Q: The target is MORN repeat-containing protein 1: MEVAKQNYYVGETSNQLRDGYGVYYYANRFFRYEGDWVKGKKHGHGKLLMKDGSYYEGEFKDGEIDGHGFRKWEATGDNYSGEFLKGEMHGHGVMNYADGSQYRGEFDHNQRHGTGVLTDRGGNEYEGAWYKNKKHGQGVQTFL

The starting antibody Fv, numbered sequentially along each chain, is: VH: EVQLVESGGGLIQPGGSLRLSCAASGLFPFALKMSWVRQAPGKGLEWVSVIRLNKNAKYADSVKGRFTISRDNSKNTLYLQMNSLRAEDTAVYYCARVFIGDDSWGQGTLVTVSS VL: DIQMTQSPSSLSASVGDRVTITCQASQDIRFLLNWYQQKPGKAPKLLIYDADDLYTGVPSRFSGSGSGTDFTFTISSLQPEDIATYYCQQSILNQSTFGQGTRLEIK

Modelled complex:
């Protein structure tokens, strides 16, 4: 039995489109989505699960990750809770890194950007400006 | 990780009512779908009810019309209002976040329905 | 209403044995079946979802197979910590019916 390259949907429909609540399994089963659908697109609240155990749970708009949510990266062990825009970390959020450090602050295009606080595993902090993932401009470093 | 804690169980007479609560906490306690599952002493697992984030709910036939599931999304709390209780409703009641690839259960709360 | 029939209801095996448990649905549920482990006094734990997908952190000695109405759960080499009751569960959208369970003991 070969099911490769054929998508599979179990759920509600309207006018022959996915609409309401349902589960979608993508070709080759790389991705699974359970949640809300509007006119065939992920829209509302849902969970997108990948084969490696990575996932996103939160808001979707017009088929894209958009709004408030949670993302876990299985390859790194990192996770993020906060705002997303069109699939990217954007706005305010909290990144927990696998090494035990945490960034709380602003993101732009998946990068630490604007104002934020980075705390390492030992409790040392930098609070200040960020530009494209780098400490930038003015800030305060606190050593523990 | 999400922690789920049930409360509200106890001893009640047949025909009585109880309200169970399940509080969710942790890094991301948001839950698209929440369930109640029960287990009578020495018996297997029995699904009771499910509620989605939009508050659409479904029930097992054995409890339909007597039990009402609800959720307060602002408090990350799930409820089960149990009315017209019967001896066969005696069980440990678990709340759970169980949907594609997710497995979070509470410790359970005991409900005993006895004269 | 979908009924799940699980067998055997109990079994004993030795450490290192291959253990097989089966589950049959009263109608076609495609691959929408989960397997749970429950130890005495504890909440159930998900092992396998969607018939054959291993849940995060579950040892590779656990596996599942099947589709339609007939499903199999296997422990390739039984370990002492695998003493538990095992349940199948059909997971079609808004129904969640469990099998009656299989109690597994170590000889």
């Amino acid at each position: 039995m070969e099911v490769a390259k054929q998508n599979y949907y179990v759920g509600e429909t309207s006018n022959q489109l996915r609409d309401g609540y349902g589960v979608y399994y993508y070709a080759n089963r790389f991705f699974r989505y359970e949640g809300d659908w509007v006119k065939g697109k992920k829209h509302g609240h849902g969970k997108l699960l990948m084969k490696d155990g990575s996932y996103y749970e939160g808001e979707f708009k017009d088929g894209e990750i958009d709004g408030h949510g949670f993302r876990k990266w299985e390859a790194t062990g990192d996770n993020y809770s906060g705002e997303f825009l069109k699939g990217e970390m954007h706005g305010h959020g909290v990144m927990n890194y696998a090494d035990g450090s945490q960034y709380r602050g602003e993101f732009d295009h998946n990068q630490r950007h604007g104002t934020g606080v980075l705390t390492d595993r030992g409790g040392n902090e930098y609070e200040g400006a960020w530009y494209k993932n780098k400490k930038h401009g003015q800030g305060v470093q606190t050593f523990l | 990780e999400v922690q789920l804690v049930e409360s509200g169980g106890g001893l009640i007479q047949p025909g009585g009512s109880l309200r169970l609560s399940c509080a969710a906490s942790g890094l991301f306690p948001f839950a698209l779908k929440m369930s109640w599952v029960r287990q009578a002493p020495g018996k297997g697992l029995e699904w009771v009810s499910v509620i989605r984030l939009n508050k659409n709910a479904k029930y097992a036939d054995s409890v339909k019309g007597r039990f009402t599931i609800s959720r307060d999304n602002s408090k990350n709390t799930l409820y089960l209002q149990m009315n017209s209780l019967r001896a066969e409703d005696t069980a440990v009641y678990y709340c759970a976040r169980v949907f594609i690839g997710d497995d979070s259960w509470g410790q359970g709360t005991l409900v005993t329905v006895s004269s | 209403d979908i009924q799940m029939t699980q067998s055997p209801s109990s079994l004993s095996a030795s450490v290192g044995d291959r253990v097989t448990i089966t589950c049959q649905a009263s109608q076609d549920i495609r691959f929408l079946l989960n397997w749970y482990q429950q130890k005495p006094g504890k909440a159930p734990k998900l092992l396998i979802y969607d018939a054959d997908d291993l849940y995060t952190g579950v040892p590779s000695r656990f596996s599942g197979s099947g589709s339609g109405t007939d499903f199999t759960f296997t422990i390739s080499s039984l370990q002492p910590e695998d003493i538990a009751t095992y349940y199948c569960q059909q997971s079609i959208l808004n129904q969640s019916t469990f099998g009656q369970g299989t109690r597994l003991e170590i000889k």

A: None of these binders has been made or tested, so every structure and outcome here is a prediction.

Q: What happens with heavy-chain Leu32Phe and Phe99Thr plus light-chain Ile92Val? Leu32, in CDR-H1, touches target Tyr21, Glu34, His45 and Gly46; Phe99, in CDR-H3, meets target Glu34 and Lys47; Ile92 has no steady contact.

A: The modelled interaction gets stronger, and all three carry forward. Phe32 lies against target Tyr21, Gly35, Asp36 and His45, with a backbone hydrogen bond to Glu57. Thr99 still meets target Lys47, and Val92 grazes target Val10. A flat ring may suit the exposed backbone around glycine, though this mutant cannot apportion credit.

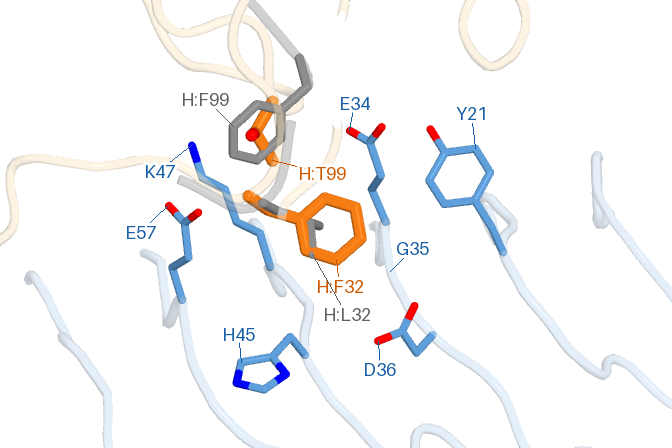
Heavy-chain Leu32Phe and Phe99Thr near target Tyr21, Gly35, His45 and Lys47, with old side chains gray, new ones orange and target residues blue. In every panel, a dashed line is a polar contact in that particular model; a bond that most other predictions lack is treated as absent in the text.

Q: What about heavy-chain Phe32Leu and Lys33Tyr with light-chain Leu32Met? Besides the ring's contacts, Lys33 bonds to target Tyr21 and Glu34, and light-chain Leu32 touches target Tyr25.

A: This combination is predicted to weaken binding. Tyr33 touches both partners but cannot form lysine's salt bridge, heavy-chain Leu32 loses target Tyr21 and Asp36, and Met32 adds target Val10. Either heavy-chain loss could contribute.

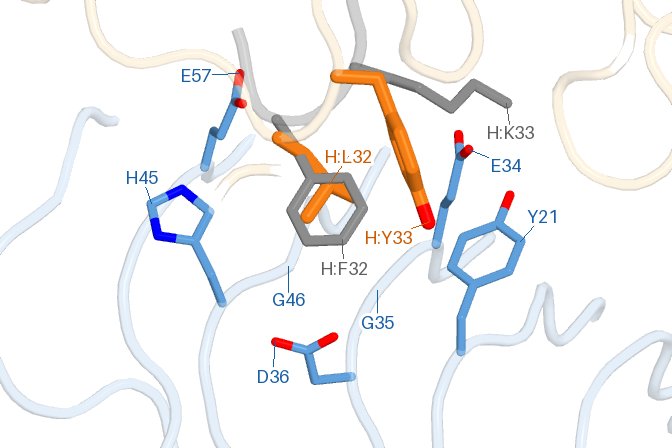
Heavy-chain Phe32Leu and Lys33Tyr beside target Tyr21, Glu34 and His45.

Q: Light-chain Leu93, in CDR-L3, rests against target Val10 and Tyr21. How does Leu93Tyr fare?

A: It is expected to reduce affinity. The tyrosine loses target Val10 and only brushes Tyr21, so the longer, rigid side chain probably fits less well.

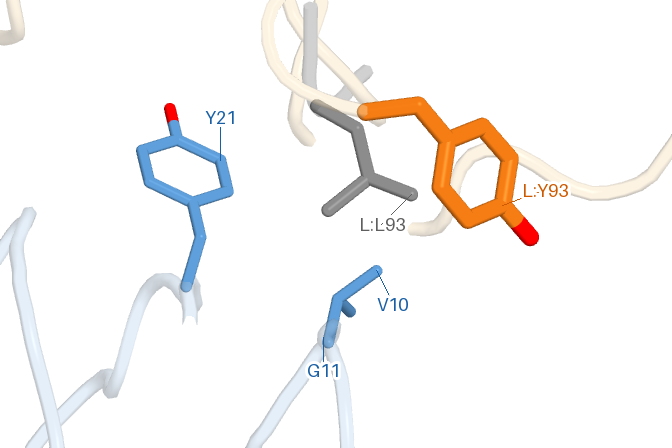
Light-chain Leu93Tyr with target Val10, Gly11 and Tyr21.

Q: Heavy-chain Asp102, in CDR-H3, sits near the like charge of target Glu57. What does Asp102Ala do?

A: It is predicted to be very harmful, and the binder has no reliable placement on the target. The contacts do not explain this, since removing a repulsion should help. The aspartate may support the loop's shape.

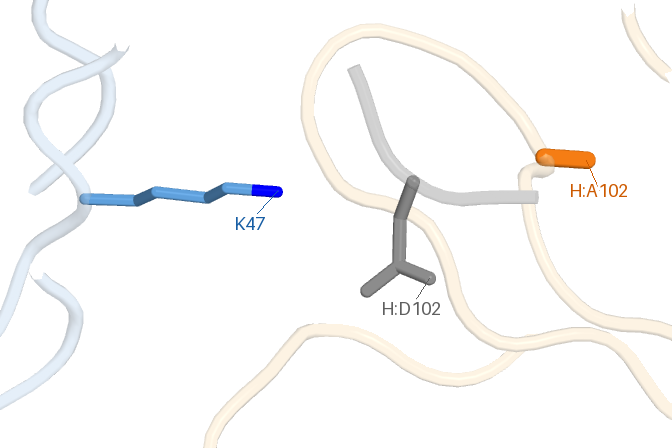
Heavy-chain Asp102Ala, laid onto the earlier design's pose, near target Lys47.

Q: And light-chain Leu32Phe, where the CDR-L1 leucine contacts target Tyr25?

A: The modelled interaction gets weaker. The ring touches target Val10 instead of Tyr25, suggesting that leucine's branched shape sits better against that tyrosine.

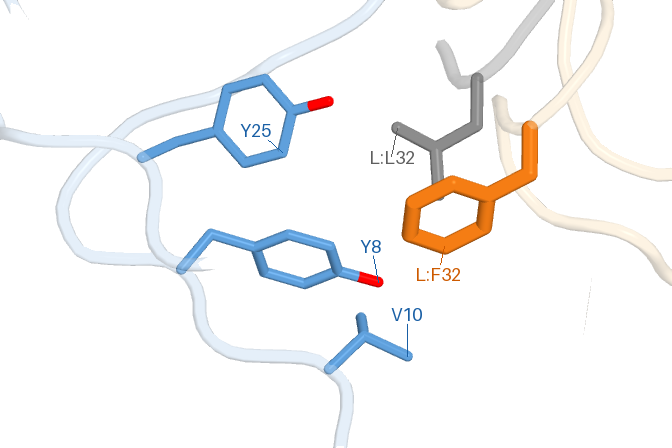
Light-chain Leu32Phe among target Tyr8, Val10 and Tyr25.

Q: Heavy-chain Leu53, in CDR-H2, leans on target His45. What comes of Leu53Trp?

A: This mutation is predicted to strengthen binding and joins the best design so far. Tryptophan keeps the contact and adds a hydrogen bond to target His45. Its broad ring and NH donor probably suit histidine better than a plain hydrocarbon does.

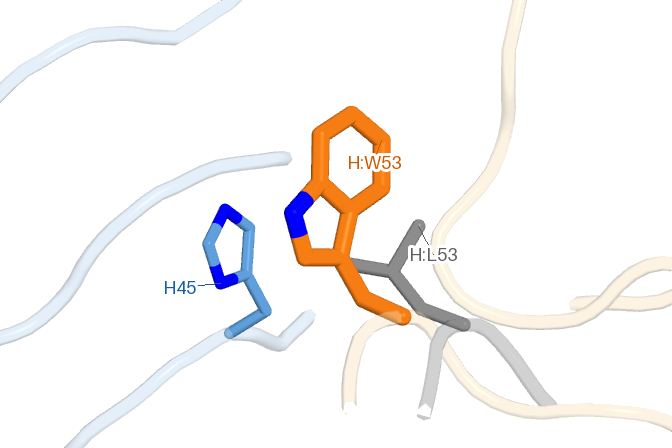
Heavy-chain Leu53Trp next to target His45.

Q: Suppose heavy-chain Phe28Leu and Asp102Tyr come with light-chain Thr56Glu. Phe28, in CDR-H1, covers target Glu57, Gly69 and Phe70; Asp102 remains near target Glu57; Thr56 has no stable partner.

A: Predicted binding is much weaker. The binder shifts, Leu28 meets target Tyr55 and Lys72, and heavy-chain Phe32 loses target Tyr21, Gly35 and His45. Neither Tyr102 nor Glu56 holds a contact. Replacing Asp102 is already costly alone, so Phe28's share is uncertain.

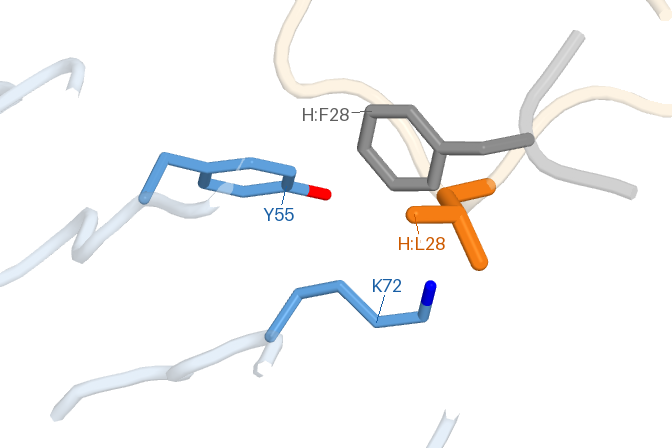
Heavy-chain Phe28Leu near target Tyr55 and Lys72, with the old binder laid onto the new pose.

Q: Light-chain Arg30, in CDR-L1, touches target Tyr8 and hydrogen-bonds to it. What about Arg30Tyr?

A: The swap is predicted to be harmless but no improvement, so arginine stays. Tyr30 contacts target Val10 instead, perhaps trading one modest interaction for another.

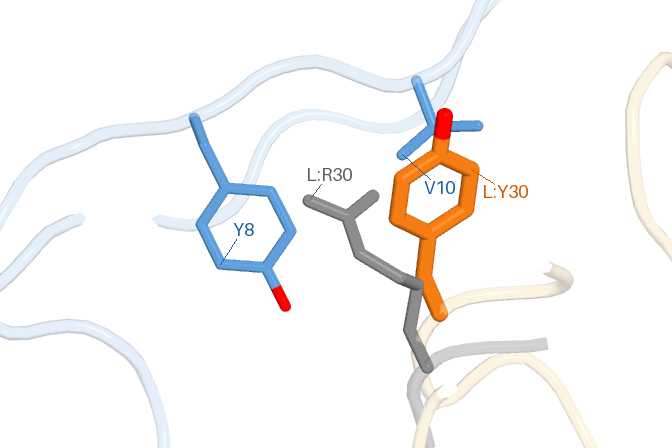
Light-chain Arg30Tyr with target Tyr8 and Val10.

Q: How do heavy-chain Val98Ile and light-chain Phe31Tyr do together? Val98 makes no lasting target contact, while Phe31 touches target Val3 and Tyr25.

A: The pair is expected to enhance affinity, and both are kept. Tyr31 lies against target Tyr8, while Ile98 still has no steady partner. Elsewhere, heavy-chain Lys58 gains a salt bridge to target Glu12, and heavy-chain Phe32 exchanges target Tyr21 for Lys47 and Glu57. The interface may settle better overall, but neither mutation can be credited alone.

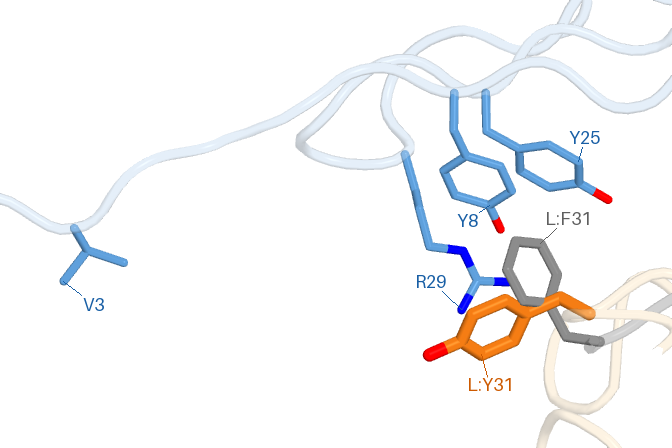
Light-chain Phe31Tyr near target Val3, Tyr8 and Tyr25.

Q: Heavy-chain Thr99 now hydrogen-bonds to target Lys47. Does Thr99Val change anything?

A: Predicted affinity is about the same, and threonine remains. The similarly shaped valine touches target Lys47 without that bond, suggesting that the hydroxyl is dispensable.

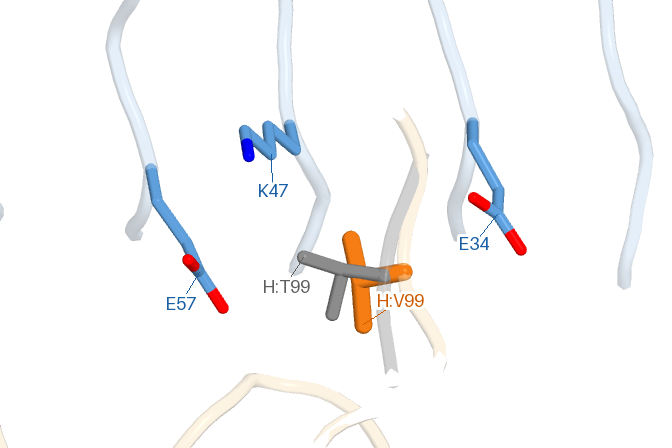
Heavy-chain Thr99Val near target Glu34, Lys47 and Glu57.

Q: Heavy-chain Arg52, in CDR-H2, lies along target Tyr21 and forms a salt bridge with Asp36. What is the effect of Arg52Thr?

A: The modelled interaction gets far weaker. Threonine keeps no steady contact, and the bridge from heavy-chain Lys58 to target Glu12 also disappears. This acidic patch apparently needs arginine's reach and charge.

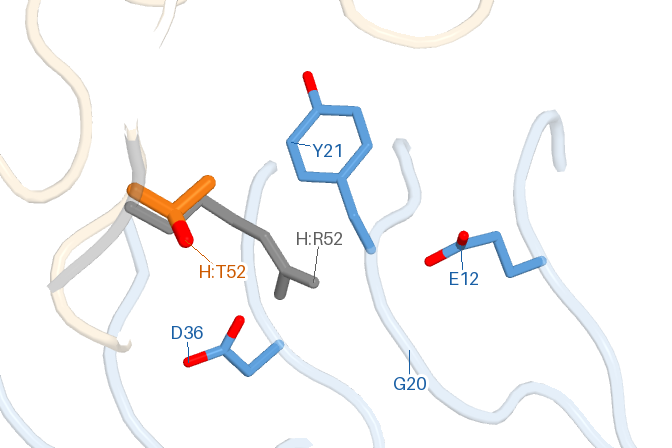
Heavy-chain Arg52Thr with target Glu12, Tyr21 and Asp36.

Q: What about heavy-chain Phe32Leu alone? The ring currently spans target Glu34, Gly35, His45, Gly46, Lys47 and Glu57.

A: It is expected to reduce affinity sharply. Leucine keeps the backbone bond to target Glu57 and gains Tyr21, but no longer presses against Lys47 or Glu57. Heavy-chain Lys33, Arg52 and Lys58 each lose a polar link, so the ring may help seat its neighbours too.

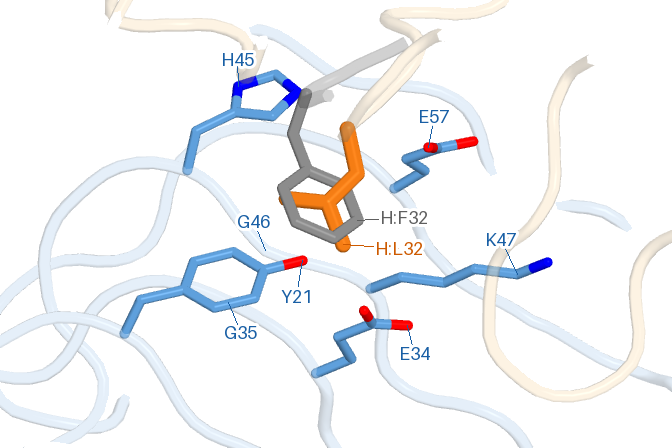
Heavy-chain Phe32Leu over target Gly35, His45, Gly46, Lys47 and Glu57.

Q: Light-chain Leu32 now touches target Val10, Val23 and Tyr25, and light-chain Asn94 meets target Tyr21. How about Leu32Trp with Asn94Met?

A: Together they are predicted to be harmful. Trp32 hydrogen-bonds to target Tyr25 and keeps Val10 but loses Val23, while Met94 retains target Tyr21. A poor fit for rings at light-chain position 32 would agree with the phenylalanine mutant, though methionine may contribute.

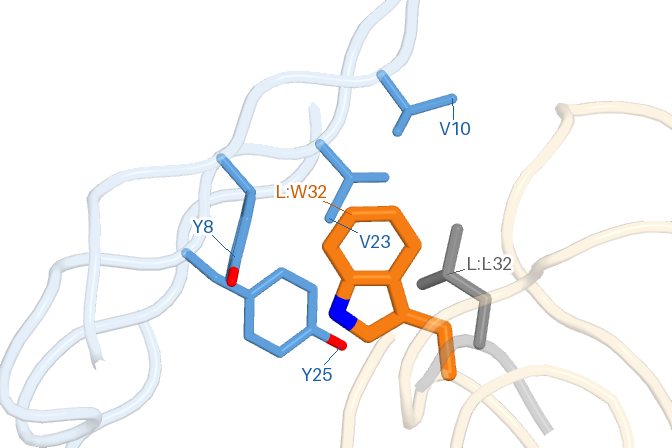
Light-chain Leu32Trp among target Val10, Val23 and Tyr25.

Q: What does heavy-chain Phe32Tyr do, adding a hydroxyl to the ring lying over target Gly35 and Gly46?

A: It is predicted to weaken binding greatly. Tyrosine hydrogen-bonds to target Asp36 but loses contact with Glu34, Gly46 and Lys47. Heavy-chain Arg52 switches from target Asp36 to Glu12, and heavy-chain Trp53 loses its hydrogen bond to target His45. The hydroxyl probably displaces the ring and competes with the arginine.

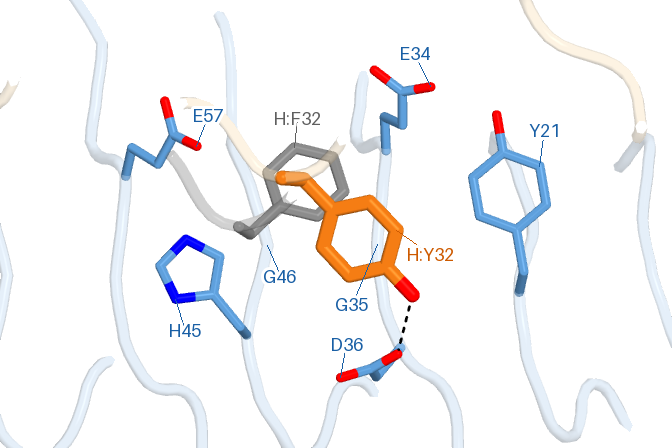
Heavy-chain Phe32Tyr near target Glu34, Gly35, Asp36 and Gly46.

Q: Which design is best overall?

A: It carries heavy-chain Leu32Phe, Leu53Trp, Val98Ile and Phe99Thr with light-chain Phe31Tyr and Ile92Val. It has a confidently modelled interface and is predicted to bind much more strongly than the start: VH: EVQLVESGGGLIQPGGSLRLSCAASGLFPFAFKMSWVRQAPGKGLEWVSVIRWNKNAKYADSVKGRFTISRDNSKNTLYLQMNSLRAEDTAVYYCARITIGDDSWGQGTLVTVSS VL: DIQMTQSPSSLSASVGDRVTITCQASQDIRYLLNWYQQKPGKAPKLLIYDADDLYTGVPSRFSGSGSGTDFTFTISSLQPEDIATYYCQQSVLNQSTFGQGTRLEIK

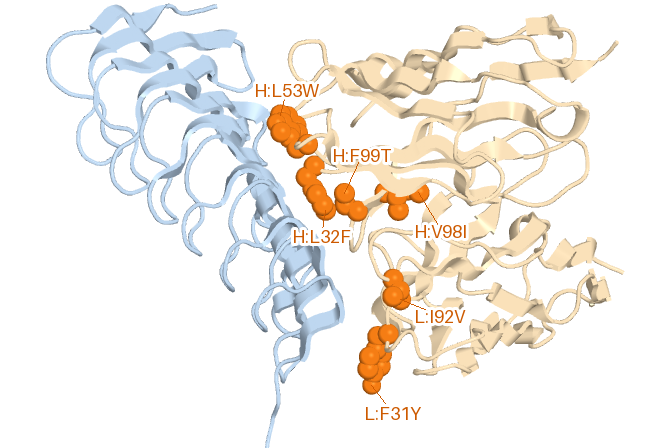
The whole final complex, with the target pale blue, the binder pale orange and side chains that differ from the start as orange spheres.

Q: What does this target want from a binder?

A: The predictions favor phenylalanine at heavy-chain 32, over the target strands bearing Gly35 and Gly46, and tryptophan at heavy-chain 53, against target His45. They also favor heavy-chain Arg52 facing target Asp36, heavy-chain Asp102 despite its lack of an obvious partner, and leucines at light-chain 32 and 93 near target Val10. Heavy-chain 99 accepts threonine or valine, and light-chain 30 arginine or tyrosine.

Other contacts persist in the best model without being individually probed. Heavy-chain Phe28 and Ile100 supply packing, and heavy-chain Lys33, Lys58 and Arg97 pair with target Glu34, Glu12 and Glu57 respectively. Light-chain Asp50, Asp52 and Asp53 engage target Arg29 and Arg32.

The predictions argue against leucine or tyrosine at heavy-chain 32, aromatic replacements for those two light-chain leucines, and stripping the charge from heavy-chain Arg52 or Asp102.